Student: The target is a calcineurin-like phosphoesterase domain-containing protein from Actinomycetes, and the binder is a nanobody, numbered sequentially rather than by an antibody scheme.

Target: MLDGPTRLVPVLGNHDVVRGEQDAQTAWLDRALAVPDPPGAWTIVAMHHPAFSAGAHGTDADVLDLRARWAPIFARHRVPLVLAGQVHDHQRSRPQDGVTYVVSGAAAKLRPTESQPFTAVSTSTRHFLDLAVHPDRLELRAVDQDGRLVDTVTRTRPR

Starting design: EVQLQASGGGLVQAGGSLRLSCAASRSIDSFAIWGWYRQAPGKQRELVASIFGENITIYPDSVKGRFAISRDNAENTVYLQMNSLKPEDTAVYYCNTLDSGGGQFWGQGTQVTVSS

Co-folded model of the target and the binder:
Amino acid sequence: MLDGPTRLVPVLGNHDVVRGEQDAQTAWLDRALAVPDPPGAWTIVAMHHPAFSAGAHGTDADVLDLRARWAPIFARHRVPLVLAGQVHDHQRSRPQDGVTYVVSGAAAKLRPTESQPFTAVSTSTRHFLDLAVHPDRLELRAVDQDGRLVDTVTRTRPR
Amino acid sequence: EVQLQASGGGLVQAGGSLRLSCAASRSIDSFAIWGWYRQAPGKQRELVASIFGENITIYPDSVKGRFAISRDNAENTVYLQMNSLKPEDTAVYYCNTLDSGGGQFWGQGTQVTVSS
């Protein structure tokens, strides 16, 4: 159980042929996100597989199915930020119904990255993500190995 | 099912450093979230650092720039490097993992005391 100003919701998101479990995972996710945040808390979703990716596999059938199933749930519960760590690049979506999706991989090898209509930022560079949680905002920064800022986004609370 | 063992706490003067360790009894899913939390007397437990994957870290403003979380995949261990410690950092520090589906496993706490 997470207390304090941040609630992290880990999600399986296995895009392989996992039979019969996807409906249960979806129902669980919807119920977990329906629990009201404590005052001042931020809900952040962490996924194994990206729902929005411009790179290779971003249009695979299981990724598009995951997107169709889960993106509406994130939007309905007003999740500000969804993080995925599978892909070997940094990508940030334009808001999708108020939800920002970020993909950030840890691998040593870089892969070429691409762009889709939903892509706000897409770069192939070694980096880490640094999320600062403030009472009034979330600040996400992608920082390369030289300490240079590769990307930044700020999410404020909706009115 | 998973046992977590946190260690490395102690007494340190303000401005000093400590490194906490949290070792898991078995291999943890690479996409589970590791976290360090702290609880001072009379206060609610709060997140001080979290890591998802190998390169996605989360810090509250109160520790950002002073604390650094890292993981060692070969040792099933997560570390918290705490620098520029302040008396306000005095607390019992806990590690946890969050698996897919929301399961949580907590370590026993380790006391950190920062003297002025």

How does the nanobody sit?

Tutor: It has no reliable placement on the target. All structures and changes in binding here are computed predictions, unconfirmed by measurement. Each trial is compared with the working design, the best so far.

Student: What does Ile56→Pro do in the binder's CDR2 loop?

Tutor: It comes out behind in the prediction, so Ile56 stays. Proline restricts the backbone and removes its amide hydrogen, but neither design docks convincingly, so contacts cannot explain the result.

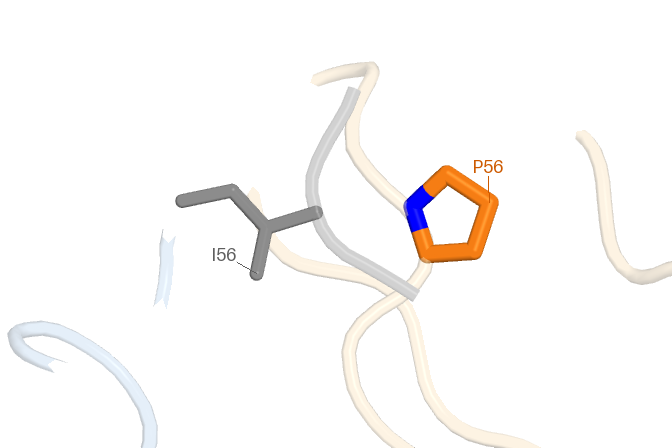
Ile56→Pro is shown with the old binder laid onto the new pose, the old side chain gray and the new orange; target residues, blue in close-ups, are too distant to appear. Dashes in these pictures mark polar contacts in a single prediction; the description keeps to bonds found in a majority of the models.

Student: And Ala32→Pro + Ser100→Phe, in CDR1 and CDR3?

Tutor: That pair comes out ahead and becomes the working design. A defined pose emerges, with Phe100 against target Val11, Leu12 and His48, and Pro32 grazing target Pro10. The aromatic ring may cover nonpolar surface that serine cannot, while proline may stiffen CDR1. Either could be responsible.

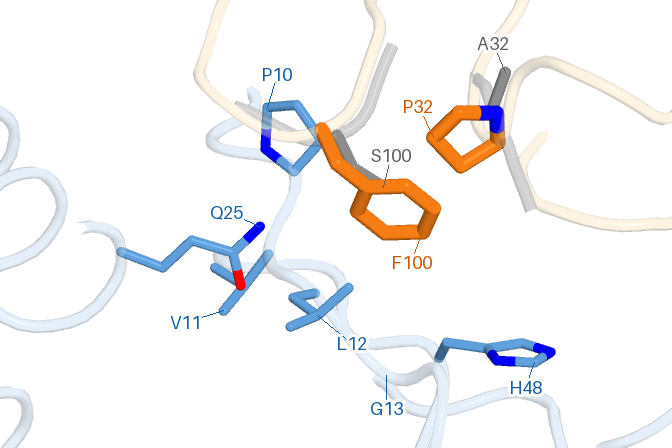
Ala32→Pro + Ser100→Phe is shown with target Pro10, Val11, Leu12, Gln25 and His48.

Student: What about Leu98→Ala in CDR3?

Tutor: The prediction comes out about level, and Leu98 is kept. Leucine rests on target Pro10, which alanine only brushes, and binder Phe52 also loses contact with target Met47. Neither interaction seems decisive here.

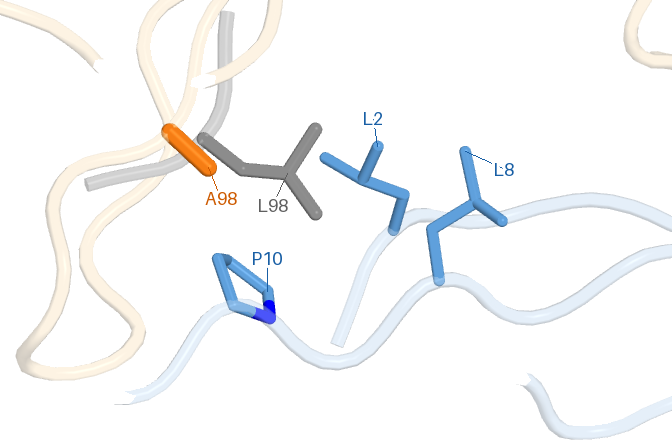
Leu98→Ala is shown with target Leu2, Leu8 and Pro10.

Student: How does Glu54→Tyr + Ile56→Ser fare in CDR2?

Tutor: It comes out far behind, with no dependable pose. In the working design, Glu54 skims target Ala106, and Ile56 lies against target strand residues Ser104 and Leu129. Serine may give up useful nonpolar packing, or tyrosine may crowd the target loop.

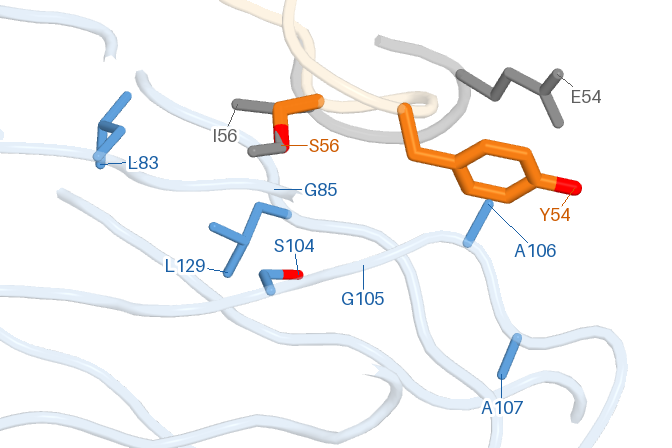
Glu54→Tyr + Ile56→Ser is laid onto the earlier pose, beside target Ser104, Ala106 and Leu129.

Student: And Asn55→Asp + Ile56→Leu, in the same loop?

Tutor: The prediction puts it far behind, and its placement becomes uncertain. Asn55 hydrogen-bonds to target Ser104 and the backbone of target Gly105, Ala106 and His127. Aspartate has a similar shape, but is charged and lacks asparagine's side-chain hydrogen-bond donor. That could undo the network, though leucine's different branching could also spoil the fit.

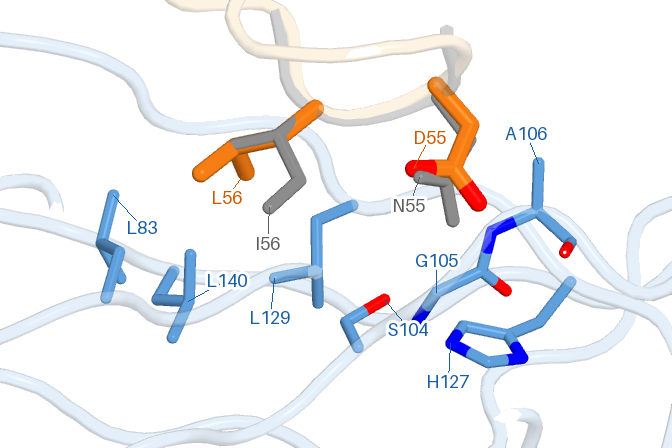
Asn55→Asp + Ile56→Leu is laid onto the earlier pose, beside target Ser104, Gly105, His127 and Leu129.

Student: What happens with Ile56→Thr + Gly101→Ser, in CDR2 and CDR3?

Tutor: This trial also comes out far behind, without a settled pose. Threonine puts a hydroxyl where isoleucine meets target Leu129. Gly101 hydrogen-bonds through its backbone to target Trp28, and serine might disfavor the loop shape that allows this. The two effects cannot be separated.

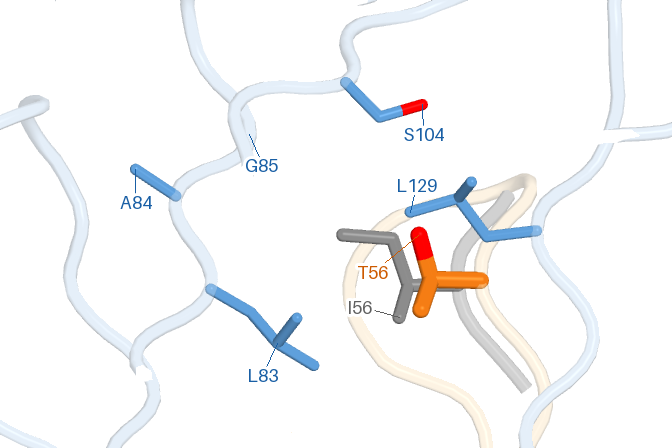
Ile56→Thr is shown with target Leu83, Ser104 and Leu129.

Student: What does Asp99→Leu do in CDR3?

Tutor: It comes out ahead in the prediction, and Leu99 joins Pro32 and Phe100 in the working design. Aspartate only grazes target Pro10, and leucine only grazes target Leu12, so direct contacts explain little. Meanwhile, target Met47 trades binder Phe52 for binder Phe100. Removing a charge beside this nonpolar patch may help CDR3 settle.

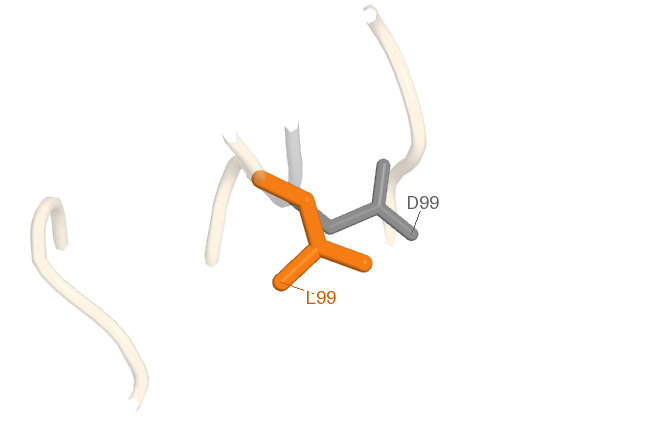
Asp99→Leu is shown with no target residue near enough to draw.

Student: How about Ile58→Leu + Leu99→Arg, in CDR2 and CDR3?

Tutor: Together they come out far behind, and the pose is no longer trustworthy. Ile58 sits against target strand residues Leu8 and Leu131, where its exact shape may matter. Arginine also returns a charge to a position bordering target Leu12. Either change could do the damage.

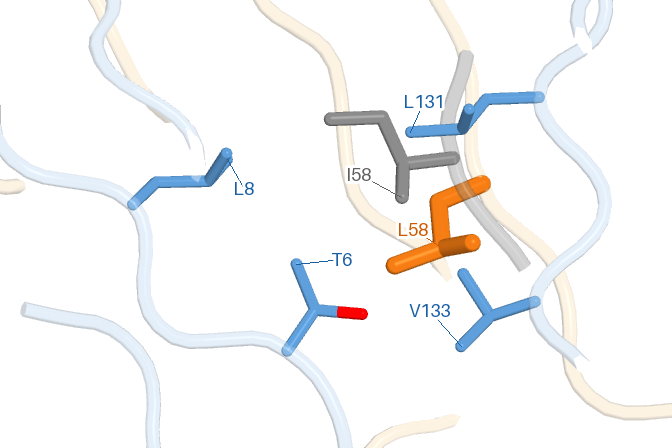
Ile58→Leu is shown with target Thr6, Leu8, Leu131 and Val133.

Student: And Asn55→Ser + Ile58→Ala, both in CDR2?

Tutor: That variant falls far behind in the prediction and finds no clear placement. Both side chains shrink. Serine may not reach the backbone of target Gly105 and His127 as asparagine does, and alanine would cover less of target Leu8 and Leu131.

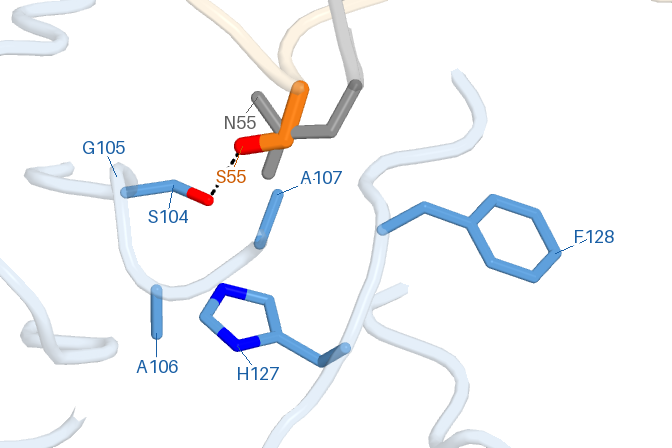
Asn55→Ser is shown with target Gly105, Ala106, His127 and Phe128.

Student: What about Phe100→Arg in CDR3?

Tutor: It comes out far behind, so Phe100 stays. The ring nestles against target Val11, Leu12, Met47 and His48, whereas the arginine variant has no reliable pose. A flexible, charged side chain probably suits that largely nonpolar patch poorly.

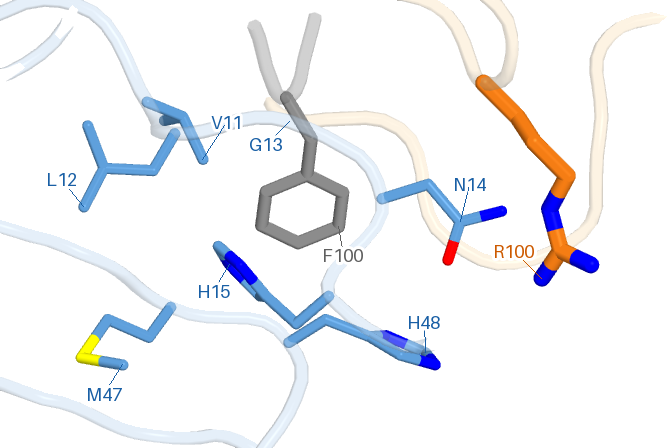
Phe100→Arg is laid onto the earlier pose, beside target Val11, Leu12, Met47 and His48.

Student: How does Gly101→Lys + Gln104→Gly fare in that loop?

Tutor: The prediction places it far behind. Gly101 lightly contacts target Val11, Leu12 and Trp28, while lysine just reaches target Val11 and Gln25. Binder position 104 makes no lasting contact either way. The contacts don't explain so large a drop, though altered loop flexibility might.

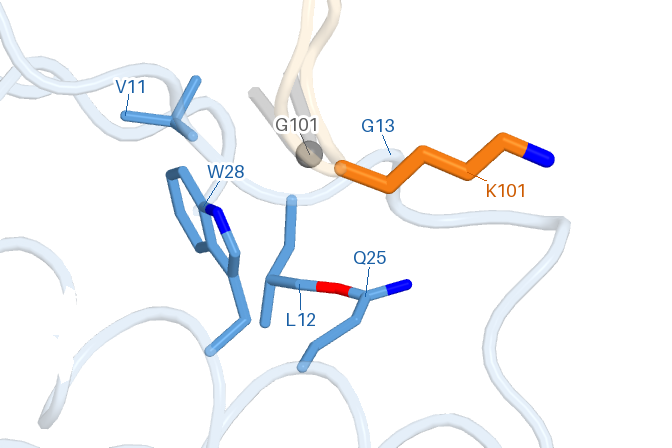
Gly101→Lys is shown with target Val11, Leu12, Gln25 and Trp28.

Student: And Phe100→Arg + Gly101→Met?

Tutor: This pair comes out ahead and is carried into the working design. The pose shifts. Where glycine made only glancing contacts, Met101 lies against Ala24, Gln25 and Trp28 on a target helix. Arg100 meets target Leu12 and Gln25 and forms a salt bridge with target Glu21. Binder Phe31 takes over much of the old ring's patch, at target Leu12, Met47 and His48, while binder Phe52 loses target Ala84.

Student: Why does arginine behave differently this time?

Tutor: The two Arg100 variants differ only at position 101, so methionine makes the difference, perhaps by holding the loop where arginine finds an opposite charge. Whether it would help alongside Phe100 is unknown.

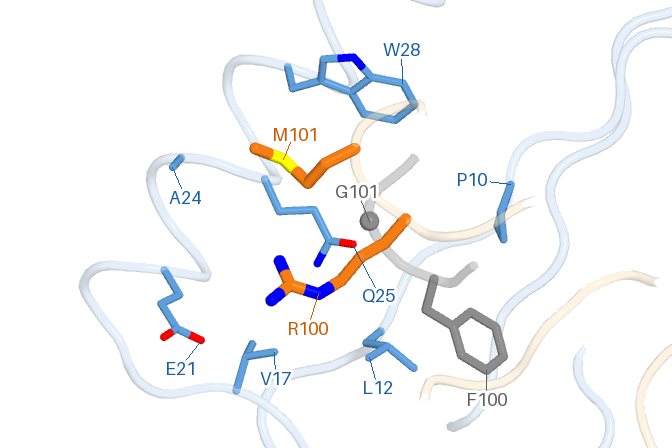
Phe100→Arg + Gly101→Met is shown with target Leu12, Glu21, Ala24, Gln25 and Trp28.

Student: What does Phe52→Pro do in CDR2?

Tutor: It comes out far behind in the prediction, with no convincing pose. Phe52 covers target strand residues Ala46 and Leu83. Proline removes that broad nonpolar surface and may also distort the backbone leading toward binder Asn55 and Ile56.

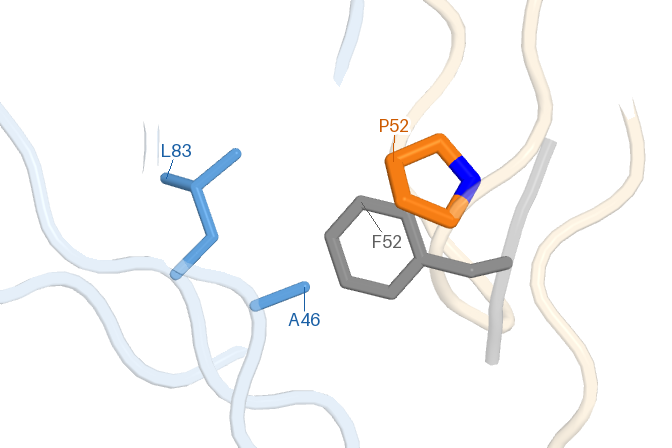
Phe52→Pro is laid onto the earlier pose, beside target Ala46 and Leu83.

Student: And Phe52→Pro + Gly103→Arg, in CDR2 and CDR3?

Tutor: Again the variant comes out far behind and lacks a dependable pose. Gly103 has no persistent target contact, and arginine there fails to compensate for the proline, which was damaging enough alone.

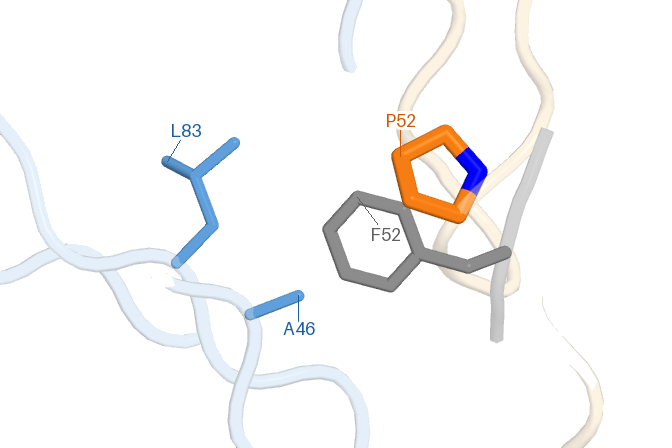
Phe52→Pro from this pair is laid onto the earlier pose, beside target Ala46 and Leu83.

Student: What about Leu99→Asn + Met101→Arg in CDR3?

Tutor: It lands far behind in the prediction, its placement uncertain. Leu99 only brushes target Pro10, but Met101 rests on target Ala24, Gln25 and Trp28, where a charge may fit poorly. Asparagine could contribute too, since leucine earlier beat the similarly shaped aspartate.

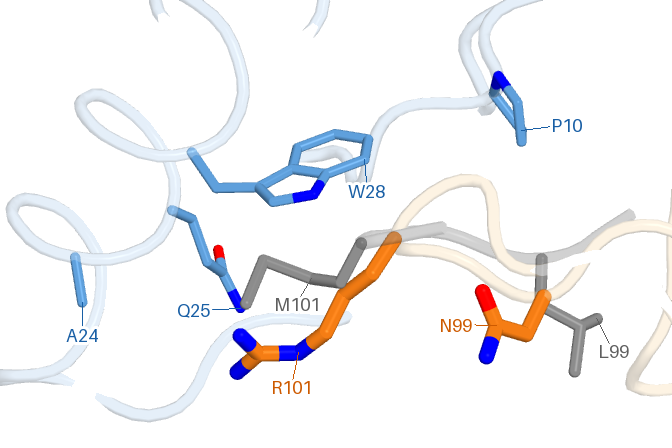
Leu99→Asn + Met101→Arg is shown with target Pro10, Ala24, Gln25 and Trp28.

Student: Which design is best overall?

Tutor: The one carrying Ala32→Pro + Asp99→Leu + Ser100→Arg + Gly101→Met. It comes out far ahead of the start in the prediction, with moderate confidence in its modelled interface.

Final design: EVQLQASGGGLVQAGGSLRLSCAASRSIDSFPIWGWYRQAPGKQRELVASIFGENITIYPDSVKGRFAISRDNAENTVYLQMNSLKPEDTAVYYCNTLLRMGGQFWGQGTQVTVSS

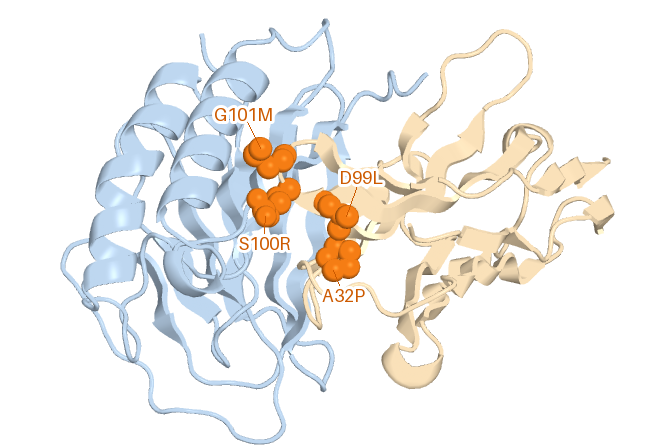
The final complex is shown with the target pale blue, the binder pale orange and side chains that differ from the start as orange spheres.

Student: So what does this target want from a binder?

Tutor: The predictions favor backbone pairing along a target strand, with nonpolar packing beside it. Binder Asn55, Thr57, Tyr59 and framework Asp61 form backbone hydrogen bonds along target Leu129, Leu131 and Val133, and framework Lys64 adds a salt bridge to target Asp130. Of these binder residues, only Asn55 is varied in the trials.

In CDR2, they favor an aromatic ring at 52, an amide at 55 and isoleucines at 56 and 58, though the evidence at 55, 56 and 58 comes mostly from paired substitutions. In CDR3, they favor leucine over aspartate at 99, and methionine at 101 against the helix, with Arg100 reaching target Glu21 while CDR1's Phe31 covers the patch around target Met47.

They argue against proline at 52 or 56 and against Arg100 beside Gly101. More tentatively, avoid shrinking or reshaping CDR2's contact side chains, or placing a positive charge at 99 or 101.